Scientist: The target is a DUF2384 domain-containing protein from Marinobacter sp. NP-4(2019): MPRTLQPRIHNLPSALRGAEMNTEDFEKLQAQAYAEVLELFSYDANEVDKWLLERVRGLNYMTPKEALQSEEGISKLRTLIGRLQHGIPT

The starting binder is a nanobody: QVQLVETGGGLVQAGGSLRLSCATSGFTFSTELMGWYRQAPGKERELVASILGDGTAKYADSVKGRFTISRDNAKNTISLEMNSLKPDDTAVYYCNIVFNPSGGEKNWGQGTQVTVSS

Here is the predicted structure of the unmutated complex.
Amino acid sequence: MPRTLQPRIHNLPSALRGAEMNTEDFEKLQAQAYAEVLELFSYDANEVDKWLLERVRGLNYMTPKEALQSEEGISKLRTLIGRLQHGIPT
Amino acid sequence: QVQLVETGGGLVQAGGSLRLSCATSGFTFSTELMGWYRQAPGKERELVASILGDGTAKYADSVKGRFTISRDNAKNTISLEMNSLKPDDTAVYYCNIVFNPSGGEKNWGQGTQVTVSS
Repeated sequence: MPRTLQPRIHNLPSALRGAEMNTEDFEKLQAQAYAEVLELFSYDANEVDKWLLERVRGLNYMTPKEALQSEEGISKLRTLIGRLQHGIPT
Repeated sequence: QVQLVETGGGLVQAGGSLRLSCATSGFTFSTELMGWYRQAPGKERELVASILGDGTAKYADSVKGRFTISRDNAKNTISLEMNSLKPDDTAVYYCNIVFNPSGGEKNWGQGTQVTVSS
């Protein structure tokens, strides 16, 4: 079974974790997350841009723009998108 | 500085085809979600196609099956192949970064005019 990056990897020295998520990989992750938001909004980029600035209860009142600034925030955002696409109440 | 130069527009009859090109510089192209937008007179600019760095493409419903977006990461370009053009496709077409997480304002090029006559 392939091993995903595990939570225990965050116990490594910060330099090693930084080396495993370089700038290029993080930028790709951000772009992927944004593309998933676009799909949620039926590719209405104007509505996505408005939503990015709203505080969202499902993100513990973080904005999606703020969430996109970290791996943890992106993980929370992608989880929220999954719940919304499958009709799970938040 | 971010530069975006659109070319390839023109006048075509309905049912015709055009291929647009966008040359970019001033940012890390290969990681960005890139897109083509269009703006008809009196309307808001709208996203019609987007493409991830890995080549995964998505389209607005109004152009699905007729438009194909592509990218060349080695040349820092994106293209839009437009087939079966309709008068409703008449607009100025722009390329851009679809998402800029750093919060800087988008820099728009001059665009390229596409006019589809009936």

How does it sit?

Colleague: Mostly against helices. Numbering sequentially along each chain, the binder's CDR1 meets target residues from E24 to A35, and CDR2 touches A31, Q32, A35 and the loop residue Y43. CDR3 reaches Q30, Y34, L52, L68 and Q69, while the framework contacts L38, A45 and N46. These complexes are models, and every binding outcome is a prediction drawn from them.

Scientist: Might the binder mutation F99L be expected to weaken binding?

Colleague: Yes, poorer binding is expected. In CDR3, F99 rests against the target's Y34, L52 and L68. Leucine keeps Y34 and picks up Q30, but loses both target leucines, suggesting that it fills this hydrophobic patch less well.

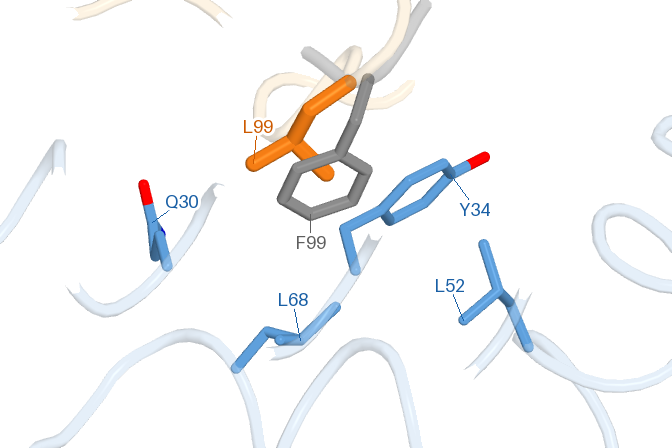
F99L beside target Q30, Y34, L52 and L68, with the old side chain gray, the new one orange and target residues blue. Here and below, any dashes link polar atoms that lie close in one sampled model; the text goes by what most predictions agree on, which may be fewer bonds.

Scientist: If I introduce L33M, does binding go down?

Colleague: Yes, it drops in the prediction. Either side chain at this CDR1 position touches target Y34 and A35, but binder T31 loses its contacts with E27 and K28. The longer, more flexible methionine may unsettle the loop.

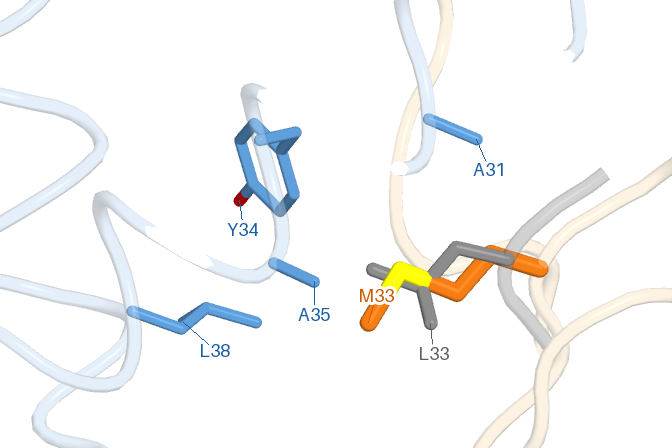
L33M among target A31, Y34, A35 and L38.

Scientist: What's the verdict on L52R with P101Q?

Colleague: Unfavorable: much weaker predicted binding. The binder's L52, in CDR2, lies on target A31, Q32 and A35, while P101 in CDR3 touches Q30 and makes a backbone hydrogen bond to Q69. The candidate has no reliable placement. Putting a charge against alanines or losing proline's rigidity could each be responsible.

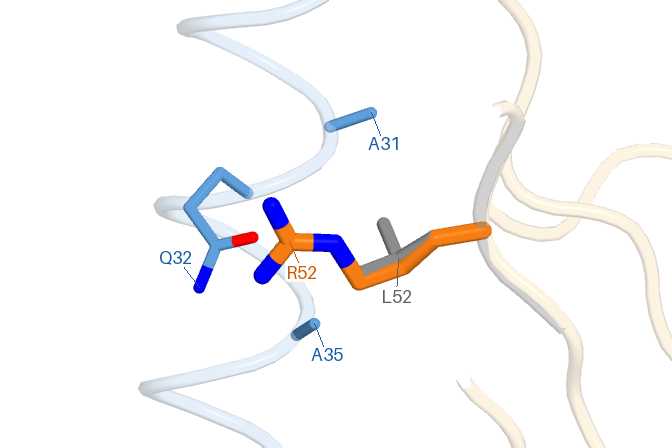
L52R near target A31, Q32 and A35, overlaid on the incumbent's pose.

Scientist: Briefly, what is the expected effect of F99V?

Colleague: It is expected to diminish binding. Valine retains only target Y34, and is probably too short to reach the target's L52 and L68.

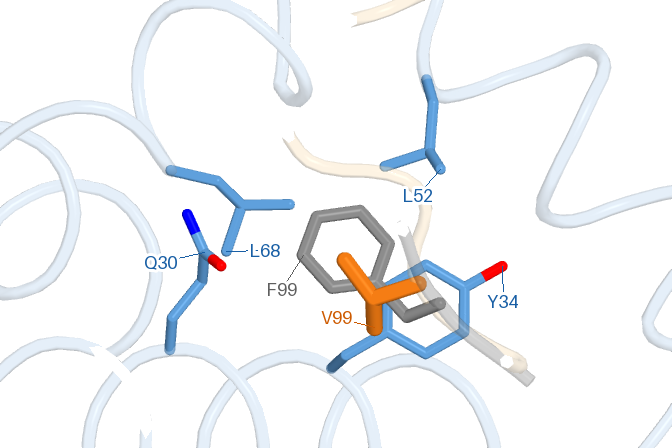
F99V with target Q30, Y34, L52 and L68.

Scientist: Should T31R be carried forward?

Colleague: No, it is predicted to undermine binding. In CDR1, threonine touches target E24, E27 and K28 and hydrogen-bonds to E27. Arginine forms a salt bridge with E27, but the K28 contact goes, as does binder P101's bond to Q69. Charge pairing apparently cannot replace the compact fit.

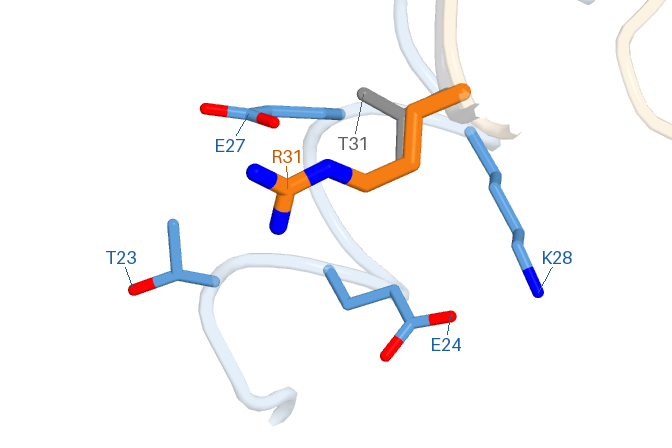
T31R beside target E24, E27 and K28.

Scientist: Does K58S with V98I improve binding, or is it a liability?

Colleague: Neither, the pair is predicted to be about neutral. Serine in CDR2 keeps lysine's contact with target Y43 and adds a hydrogen bond. Isoleucine in CDR3 sits on target Y34, as valine does. Binder T31 and L52 lose some packing, perhaps offsetting any gain. The starting design remains the incumbent.

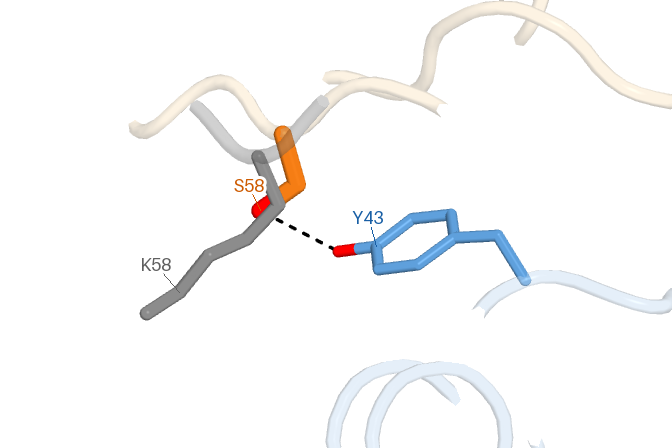
K58S next to target Y43.

Scientist: Might V98Y with F99M be expected to bind more poorly?

Colleague: Yes, far more poorly in the model. Both original residues lean on target Y34, and the candidate finds no dependable pose. Tyrosine may crowd the site, or methionine may be a poor substitute for the ring, but the pair cannot separate these effects.

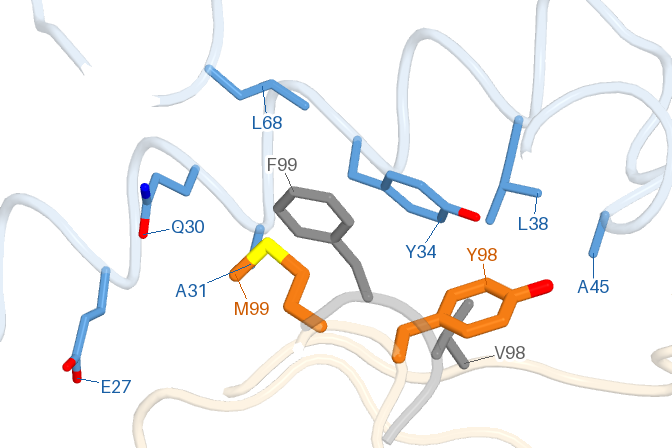
V98Y and F99M around target Q30, Y34, L38 and L68, overlaid on the incumbent's pose.

Scientist: If I introduce L52S and D54S, does binding go down?

Colleague: Yes, predicted binding falls steeply, and the placement becomes uncertain. Binder D54 has no consistent target contact, so I suspect the loss of leucine's cover over target A31 and A35. Still, D54 could help shape CDR2.

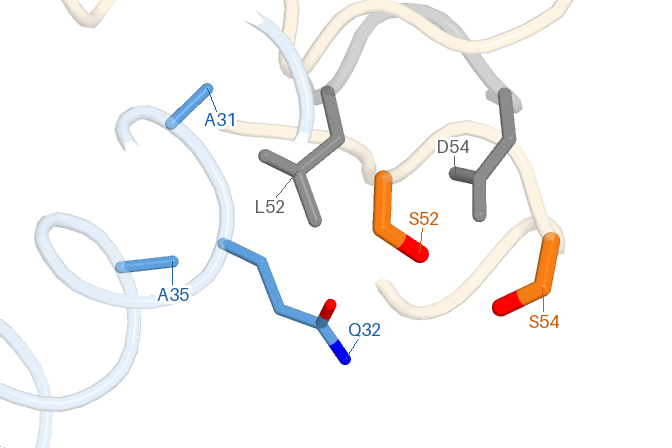
L52S and D54S with target A31, Q32 and A35.

Scientist: What's the verdict on T31L with F99W?

Colleague: Unfavorable: weaker predicted binding. Leucine keeps target E24 and K28, but has no hydroxyl to bond with E27. Tryptophan holds Y34 and L68 and adds Q30, yet loses the target's L52. Binder P101's bond to Q69 also disappears. Either mutation could contribute.

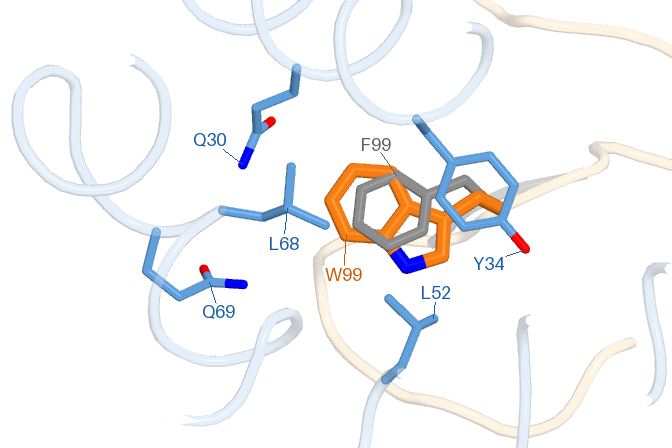
F99W among target Q30, Y34, L52, L68 and Q69.

Scientist: What is the expected effect of G103S with G104L?

Colleague: They are expected to enhance binding, and this candidate becomes the incumbent. Of these CDR3 glycines, only G103 even grazes the target, at K65. Now L104 packs against K65, presumably along its hydrocarbon stem, while S103 has no lasting contact. Replacing glycines may also stiffen the loop, so neither mutation gets sole credit.

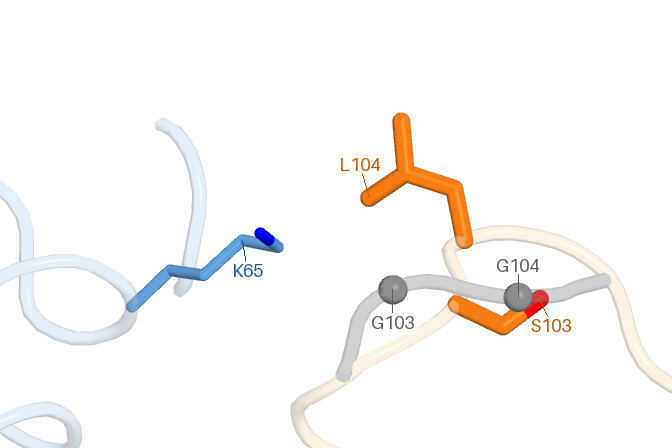
G103S and G104L near target K65, with the earlier binder overlaid on the new pose.

Scientist: Should F99W by itself go into this incumbent?

Colleague: No, it is predicted to undermine binding severely. Tryptophan again exchanges the target's L52 for Q30 while keeping Y34 and L68. Its larger ring system probably cannot settle where phenylalanine does.

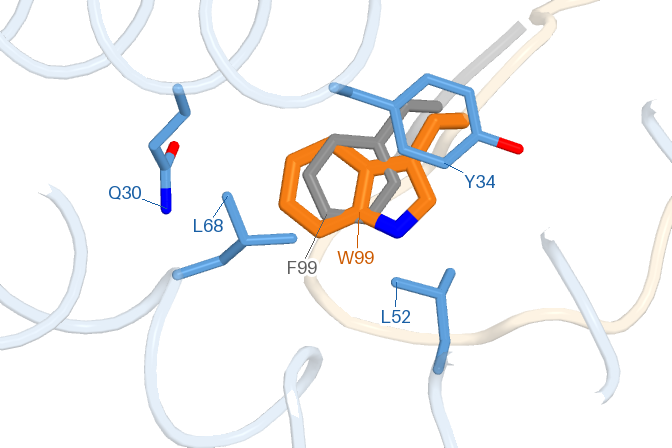
F99W with target Q30, Y34, L52 and L68.

Scientist: Does F99Y with P101L improve binding, or is it a liability?

Colleague: It's a large predicted liability. Tyrosine also trades the target's L52 for Q30, and leucine touches Q30 as proline does. Binder T31 loses target K28. A hydroxyl may suit the hydrophobic patch poorly, though removing proline could matter too.

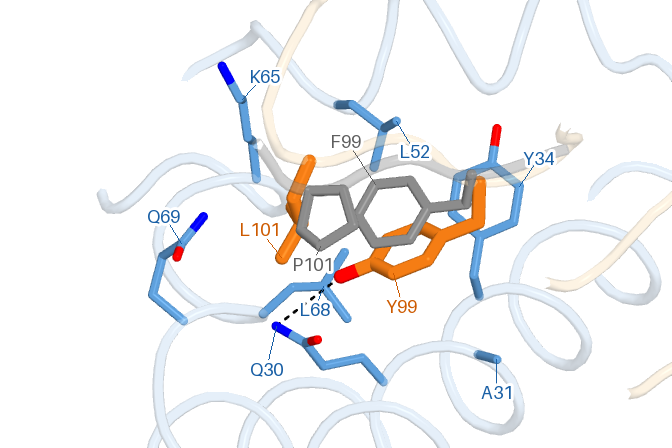
F99Y and P101L near target Q30, Y34, L52 and L68.

Scientist: Might V98T be expected to bind more poorly?

Colleague: No, predicted binding is similar, and the incumbent stays. Threonine is close to valine in shape and still packs on target Y34. A hydrogen bond involving the backbone appears there, with no evident benefit.

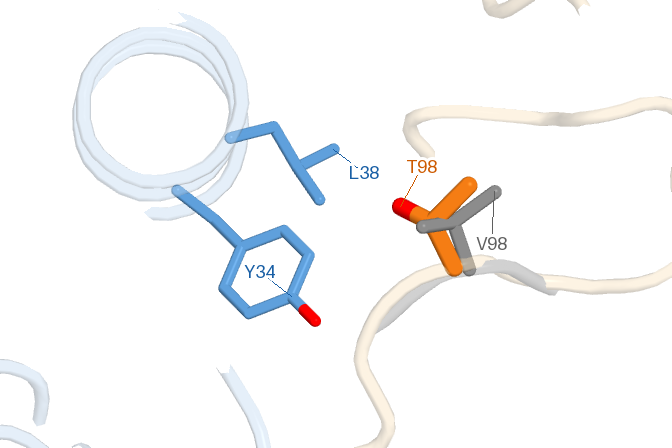
V98T beside target Y34 and L38.

Scientist: If I introduce T31Q, does binding go down?

Colleague: Yes, the modelled binding drops. Glutamine hydrogen-bonds to target E24, but gives up threonine's bond to E27 and its contact with K28. Like arginine and leucine, it may be too long for this spot.

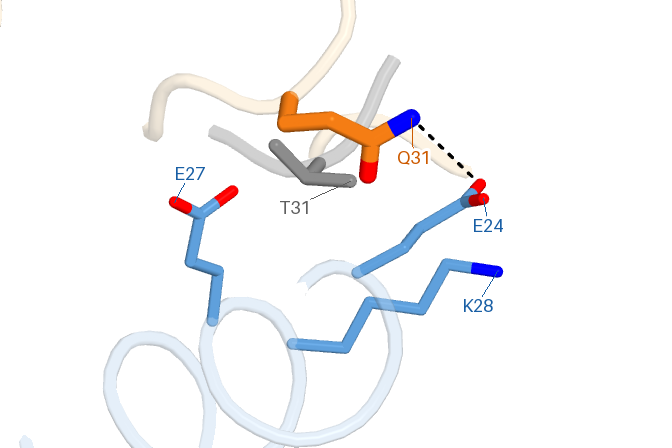
T31Q facing target E24, E27 and K28.

Scientist: What's the verdict on V98L?

Colleague: Favorable: stronger predicted binding, so it joins the incumbent. Leucine touches target Y34 just as valine does, so the contacts alone don't explain the gain. Branching farther from the backbone than valine, threonine or isoleucine may let it fit the ring better.

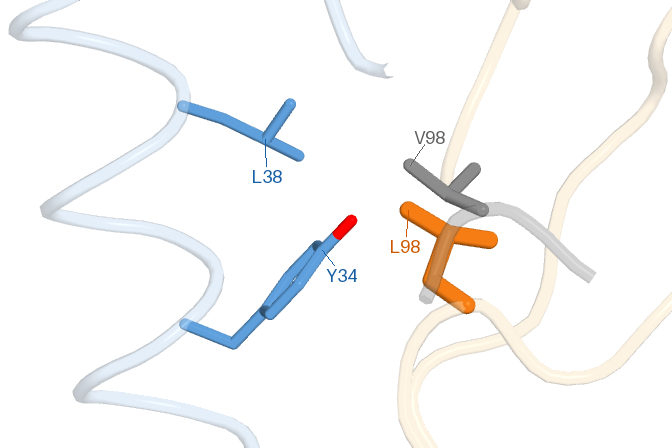
V98L with target Y34 and L38.

Scientist: What is the expected effect of E32K?

Colleague: It is expected to enhance binding, and it is kept. This CDR1 glutamate sits close to target E27, negative beside negative. Lysine forms a salt bridge there, plausibly turning repulsion into attraction. Binder F99 also gains target Q30 while retaining its other partners.

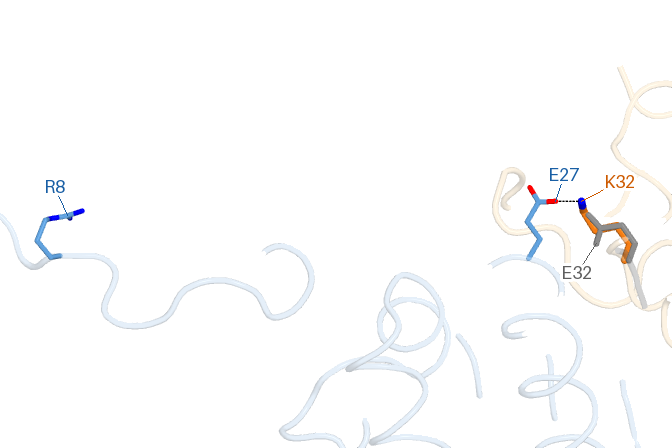
E32K with target R8 and E27.

Scientist: Should L33R be carried forward?

Colleague: No, it is predicted to undermine binding badly. Leucine now covers target A31, Y34 and A35, and with arginine no convincing pose emerges. A long, charged side chain probably fits this largely nonpolar surface poorly.

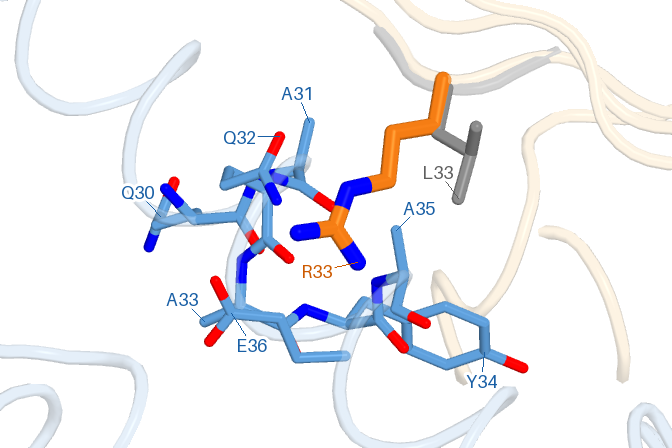
L33R near target A31, Y34 and A35, overlaid on the incumbent's pose.

Scientist: Which design is best overall?

Colleague: The one carrying E32K, V98L, G103S and G104L: QVQLVETGGGLVQAGGSLRLSCATSGFTFSTKLMGWYRQAPGKERELVASILGDGTAKYADSVKGRFTISRDNAKNTISLEMNSLKPDDTAVYYCNILFNPSSLEKNWGQGTQVTVSS

It is predicted to bind far better than the start, with a confidently modelled interface. Here binder S103 makes a backbone hydrogen bond to target K65, though L104 is no longer a clear contact, and binder K106 forms a salt bridge with target D49.

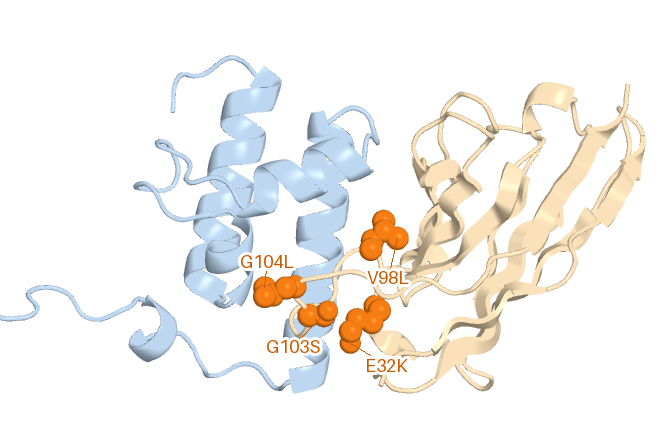
The final complex, with the target pale blue, the binder pale orange and side chains that differ from the start as orange spheres.

Scientist: So what does this target want from a binder?

Colleague: The predictions favor nonpolar side chains around target Y34: leucine at binder positions 33 and 98, and phenylalanine at 99, reaching the target's L52 and L68. Facing target E27, they favor compact threonine at 31 and positively charged lysine at 32. Near target K65, they prefer serine and leucine together at 103 and 104 over glycines. They also support retaining binder L52 and P101, though these change only alongside other mutations. Binder E44 and R45 hold target N46 in both the starting and final models, but are never varied.

The predictions argue against smaller or bulkier residues at 99, longer ones at 31, methionine or arginine at 33, and a negative charge at 32. A new hydrogen bond or salt bridge seems to be a poor trade when it costs existing packing.